Mutating a minibinder against an Amycolatopsis YceI-like protein

The binder covers a stretch of β-strands and neighbouring loops on a YceI-like domain-containing protein from Amycolatopsis, a surface where hydrophobic side chains lie among arginines and glutamates.

Target: MPAETRFLPAAGDLALADPSSMDIDGRYTVRPGRCVTELTTRLFGIRWPHARLTVDHAVFTVSAEGATLAVELATASLRTPFPLPAKVVTGQGGLCAGESPSLGFTSDEVRIQDGVHITGRVAIGDSARDLVLDGELRHPERGHVILWLRGTLPPPRRPLRTGNPIVRLLARRPIRVEFAAEFVR

Starting binder: MSEEEAVEEVLRKLRKLAKSEELNSEEIREIVEAVKNSERVRQAFWLFFVRDGGKMSPKIRREFYRLLDE

Predicted complex (target, then binder):
Amino acid sequence: MPAETRFLPAAGDLALADPSSMDIDGRYTVRPGRCVTELTTRLFGIRWPHARLTVDHAVFTVSAEGATLAVELATASLRTPFPLPAKVVTGQGGLCAGESPSLGFTSDEVRIQDGVHITGRVAIGDSARDLVLDGELRHPERGHVILWLRGTLPPPRRPLRTGNPIVRLLARRPIRVEFAAEFVR
Amino acid sequence: MSEEEAVEEVLRKLRKLAKSEELNSEEIREIVEAVKNSERVRQAFWLFFVRDGGKMSPKIRREFYRLLDE
């Protein structure tokens, strides 16, 4: 069993030991090359289109006062697998990359129980949207944690200004977010 | 081979390895080399590894960690 790499016993990643003996307290930064954020939409029951963003910077903290997560994504790294424009994901009505060089997520609350539950906000231009992330924390070795989080960004409040009806339809769909990153202290 | 084709080939190999209990070091080395040579392959690999790496045998996962850390 690979308990030595990523696994803690059955009650979740923090359940191996009491909080004082787990030694996960600290300030972690994302490990370059072991991080990704994926954005997808669903239309007709199919995941459309996949875009992957580079994580510019991310910090995860754990202390007696609680935990926090902050993530900055490079919108310039946005790639879609087919000719749907990045604007479907990042345009005026979506993640508005034109007004900001990056997208930021800042947690409001982090709960680490039988998994990870995070509430917070995604900053887009001069506005923000609520985002709830659920997933797991893995502790593959001392000084390393892996967060695997999923959530859904609600559709934008303002419709995308476009004459393309297919783009308009896609821009009204919620965006699924998946974040997977290894953090080190 | 285009980066998109390289991504799909790596994912195909990973899905096969996730069903296998047999250690195939040559195939693992091929995947790791592709990961080191392309950012898009690396991103796709990491996401798969976090999503579905638990389905791989521990022996295979340890070999990936070993080669990736070189």

The 70-residue helical binder lays its third helix across target V36, I146, W148 and A180, while its fourth reaches target R31 and R34. All structures and effects on binding here are computational predictions, not measurements. Each variant is made from, and compared with, the best design so far, called the parent. Mutated positions belong to the binder, and their contact partners to the target.

The first variant is A44E+L47M+R62K. In helix 3, A44 grazes R52 and L47 rests against V36, E38, R52 and E178; R62 has no lasting contact. The variant is predicted to bind worse. E44 forms a salt bridge with R52, but M47 leaves E38 and R52 for A180, and binder Q43 also loses R52. The disturbed packing may outweigh the new charge pair.

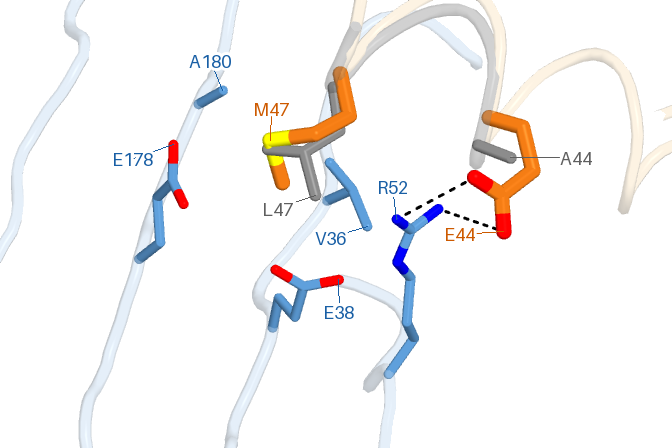
L47M and A44E with target V36, E38, R52, E178 and A180, showing old side chains in gray, new ones in orange and target residues in blue. Dashes in these pictures mark polar contacts in a single prediction; the text counts only contacts that most of the models share.

R40D+A44S+M56F changes an arginine close to the like-charged R79, the alanine beside R52, and a loop methionine without steady contact. Predicted affinity increases, and this becomes the parent. D40 makes a salt bridge with R79, S44 hydrogen-bonds to R52, and F56 stays off the target. Turning repulsion into attraction is a plausible reason, though no mutation is tested alone.

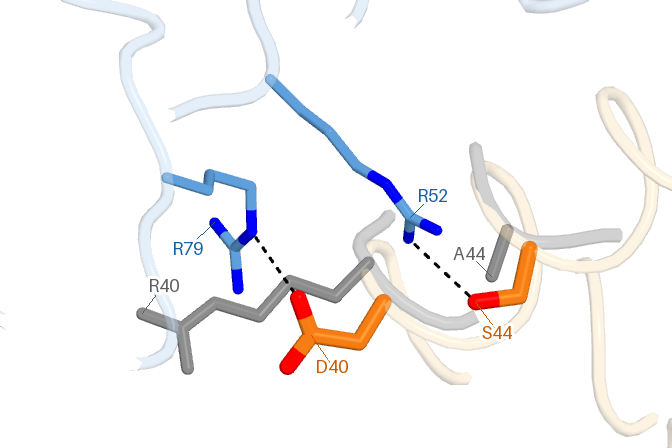
R40D and A44S with target R52 and R79.

R42D+W46V+R51Y alters three contacts along helix 3. R42 hydrogen-bonds to the backbone of G33 and C35. W46 bonds to the backbone of R34 and A180 and lies against C35, V36, A181 and E182. R51 pairs with E38 and E178 and leans on W148. The variant is a far poorer predicted binder, with no reliable placement. Losing the large ring and both positive charges probably removes too much support.

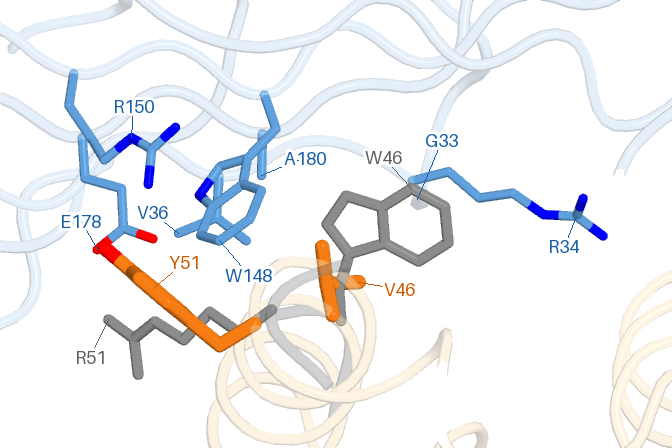
W46V and R51Y, laid onto the parent's pose, with target R34, V36, W148, E178 and A180.

In E39Q+D40E+S44M+R61M, the outgoing E39 and D40 touch R79, S44 bonds to R52, and R61 in helix 4 has no steady partner. Predicted affinity decreases sharply. The binder shifts; E40 keeps the salt bridge, but Q39 only brushes T54 and R79, and M44 meets R52 without a hydrogen bond. Weaker polar pairing with these arginines may be responsible.

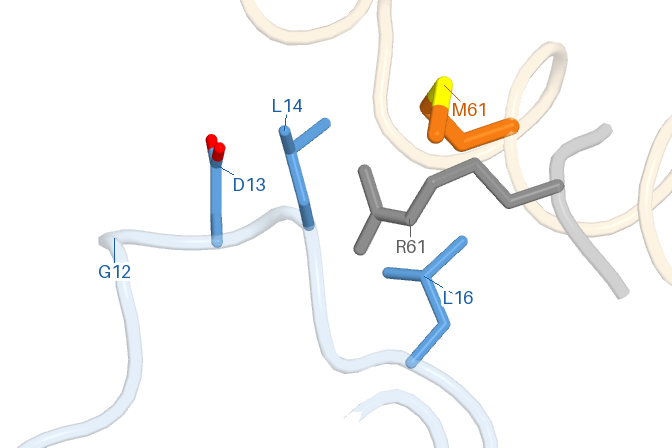
R61M with target G12, D13, L14 and L16.

L47Y+V50A+R61L replaces the leucine on V36 and R52, the valine against I146, W148 and A180, and the free R61. This variant is predicted to bind much worse. In a shifted pose, Y47 hydrogen-bonds to E178, A50 retains only A180, and binder W46 loses V36 and A180. Alanine seems too small for this hydrophobic patch, and tyrosine may fit poorly beside it.

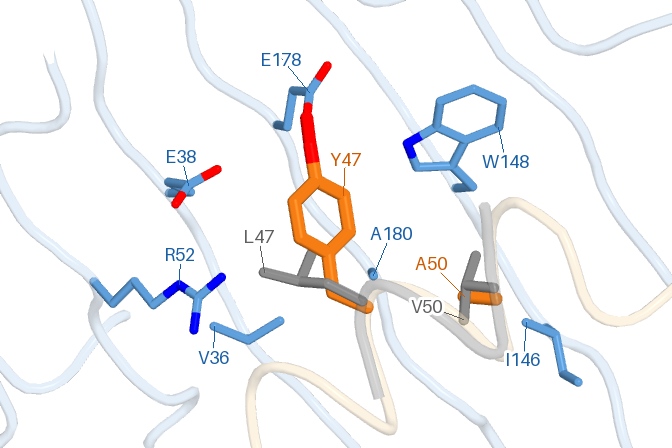
L47Y and V50A with target V36, R52, I146, W148, E178 and A180.

R42W+W46F+V50Q changes the two side chains that bond to the target backbone around R34, along with the valine on the hydrophobic patch. Predicted affinity decreases. The binder shifts, with W42 against G33 and R34, F46 toward L8, I146, A180 and A181, and Q50 bonding to R138 while keeping W148. The backbone bonds from positions 42 and 46 are gone, a likely cost; phenylalanine has no ring NH to donate.

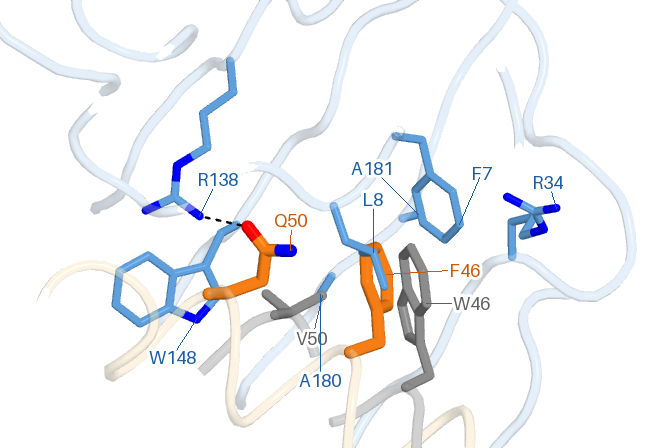
W46F and V50Q with target L8, R34, R138, W148, A180 and A181.

W46E+Y65W+D69W takes the tryptophan together with two helix 4 residues: Y65, against R34 and P140, and D69, paired with R31 and R34. The result is a poorer predicted binder that sits in a different pose. E46 pairs with R138, and both new tryptophans gather at W148. The original arrangement apparently depends on at least some of the replaced contacts.

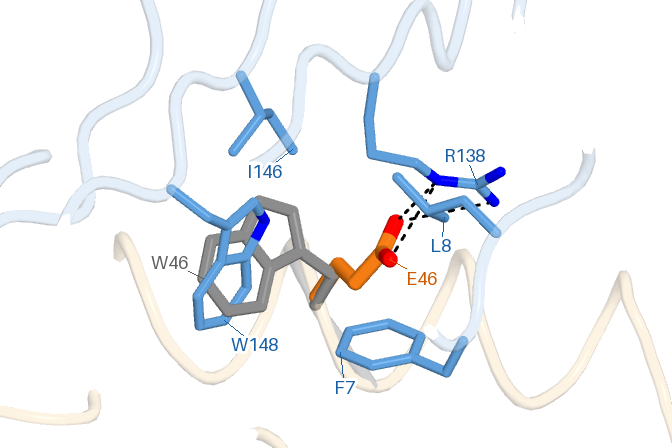
W46E, with the parent laid onto the new pose, beside target R138, I146 and W148.

D40I+R42E+L47I+R51K touches the R79 salt bridge, the backbone bonds at G33 and C35, the packing on V36 and R52, and the pairing with E38 and E178. Predicted affinity falls steeply, and no dependable pose emerges. The charge changes at 40 and 42 are reasonable suspects, but their effects cannot be separated from the others.

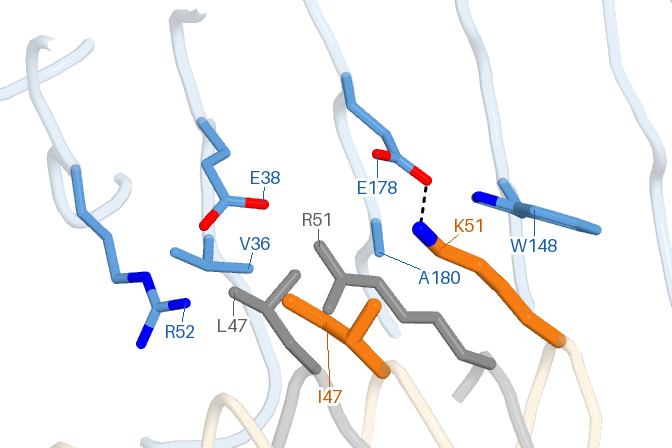
R51K and L47I with target V36, E38, R52, W148 and E178.

R51K+R61F+L68P changes the arginine between E38 and E178, the free R61, and a leucine that skims R34. It is predicted to bind worse. K51 keeps E178 and W148 but loses E38, while F61 and P68 find no steady partner. Lysine may not span both glutamates as arginine's broad head does, and proline may strain helix 4.

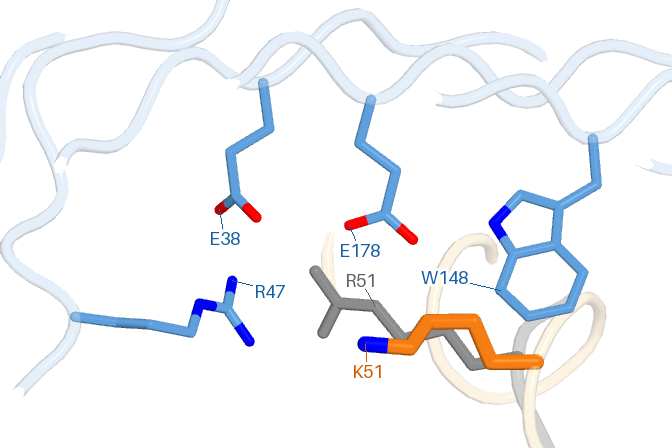
R51K with target E38, R47, W148 and E178.

Q43D+W46E+R61N replaces the glutamine lying on V36 and R52, the tryptophan between R34 and A180, and R61. The variant is a much poorer predicted binder whose position is uncertain. Carboxylates probably suit neither the nonpolar V36 nor the tryptophan's site beside E182.

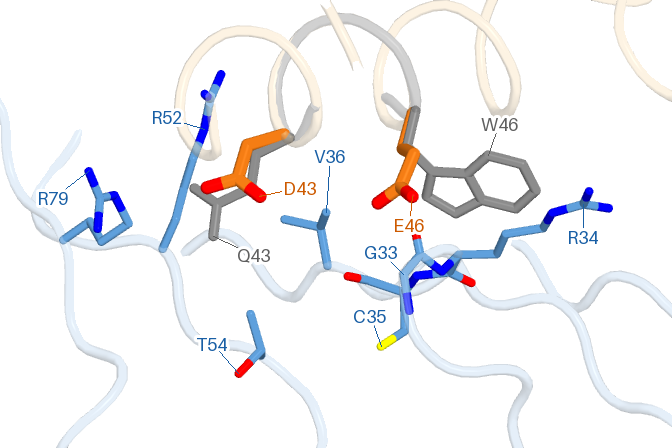
W46E and Q43D, laid onto the parent's pose, with target R34, C35, V36 and R52.

In L14M+P58K+R61F+Y65R, only the outgoing Y65 has steady contacts, with R34 and P140. This variant is predicted to bind better and becomes the parent. R65 keeps P140 and forms salt bridges with E141 and E182, despite the nearby R31 and R34. F61 rests on L8, K58 brushes D13, M14 stays clear, and binder L68 gains a backbone hydrogen bond to R34. The new charge pairs are a likely contributor, though not isolated.

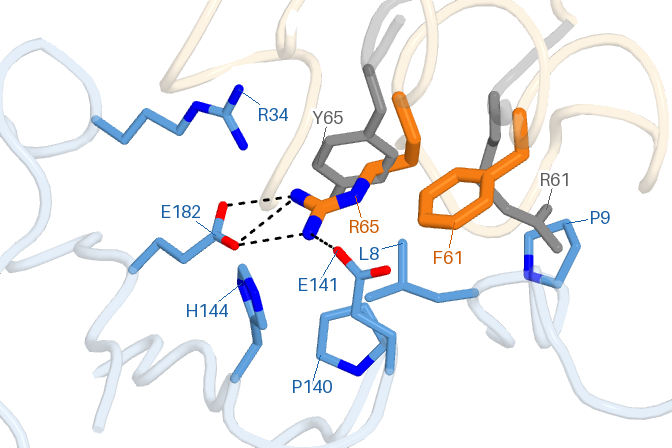
Y65R and R61F with target L8, R34, P140, E141 and E182.

E21G+D40E+F61R alters a loop glutamate without contacts, the aspartate paired with R79, and the phenylalanine on L8. Predicted affinity is essentially unchanged, and the parent stays. The pose shifts, E40 keeps the salt bridge, and R61 lets go of L8. This suggests that either acid serves at 40 and that the L8 contact is dispensable.

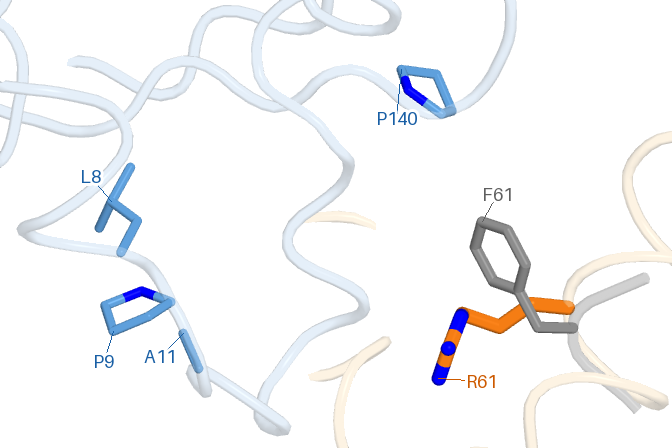
F61R with target L8, P9, A11 and P140.

E39M+R42H+S44T+F61D changes the residues meeting R79, the G33 backbone, R52 and L8, respectively. It is predicted to bind far worse and has no well-defined placement. Histidine may be too short to replace arginine at G33, but there are no contacts to confirm this.

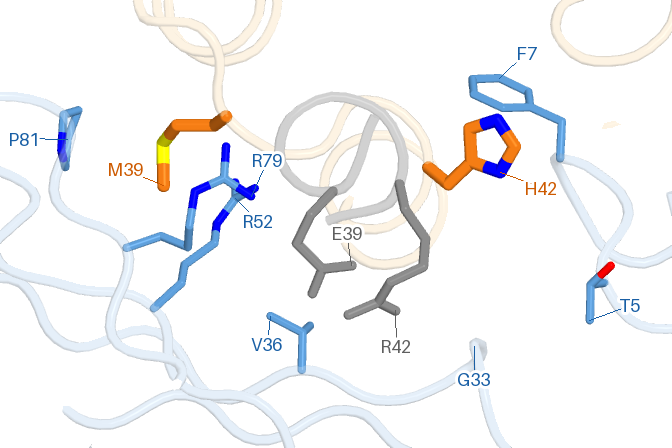
R42H and E39M with target G33, V36, R52 and R79.

E39L+F49N+G53I+F61N replaces the residues on R79 and L8 (E39 and F61), plus F49 and G53, which lightly touch R138 and L8. Predicted affinity decreases greatly. L39 stays on R79, I53 presses against R138, and N61 leaves L8. The binder shifts, losing the bond from its R42 to G33 and the contact of its W46 with V36. Added bulk at 53 may displace the helix.

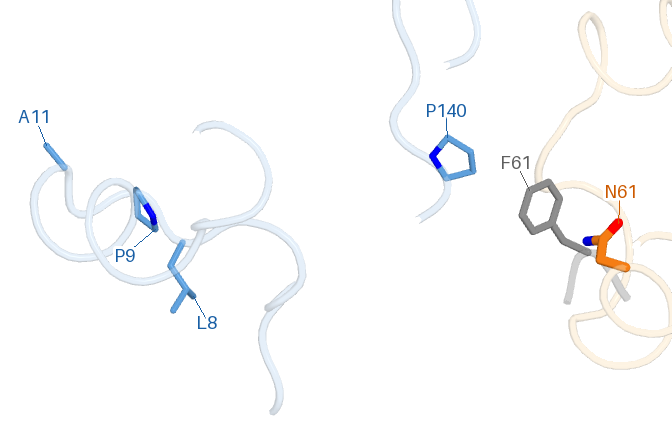
F61N with target L8, P9, A11 and P140.

V50E+G53L+L68V changes the valine on I146, W148 and A180, the glycine near L8, and the leucine whose backbone bonds to R34. This is a far poorer predicted binder, and it cannot be placed with confidence. A charge on the hydrophobic patch is probably costly, and leucine may crowd position 53.

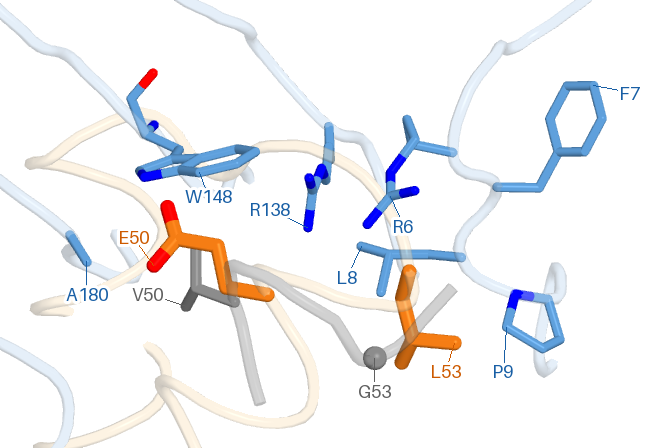
V50E and G53L, laid onto the parent's pose, with target L8, R138, W148 and A180.

The best design carries R40D+A44S+M56F and L14M+P58K+R61F+Y65R. It is predicted to bind far better than the start, with a confidently modelled interface.

Final binder: MSEEEAVEEVLRKMRKLAKSEELNSEEIREIVEAVKNSEDVRQSFWLFFVRDGGKFSKKIFREFRRLLDE

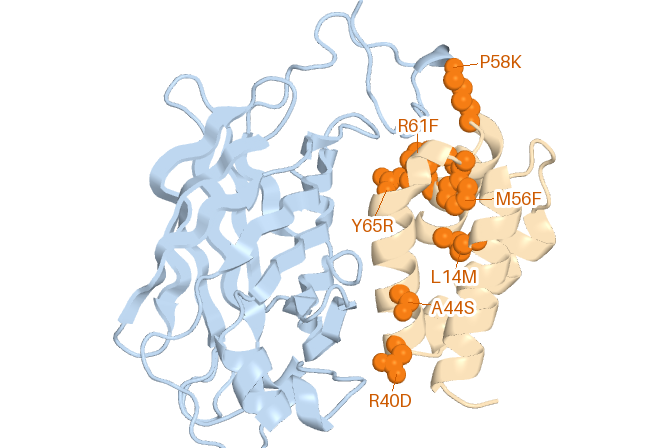
The final complex, with the target in pale blue, the binder in pale orange and side chains that differ from the start as orange spheres.

The predictions favor a hydrophobic centre on helix 3: tryptophan at binder position 46, bonding to the backbone of target R34 and A180; leucine at 47 over V36; and valine at 50 against I146, W148 and A180. Around it they favor side chains matched to the target's polar groups: an acid at 40 for R79 with glutamate kept at 39, arginine at 42 for the G33 backbone, serine at 44 for R52, arginine at 51 for E38 and E178, arginine at 65 for E141 and E182, and aspartate at 69 for R31 and R34.

They disfavor shrinking or charging the centre, replacing the arginines at 42 and 51, enlarging glycine 53, and putting proline late in helix 4. Because every variant combines mutations, these preferences are inferences, best supported at positions such as 42, 46, 47 and 50, where every replacement tried comes with lower predicted affinity.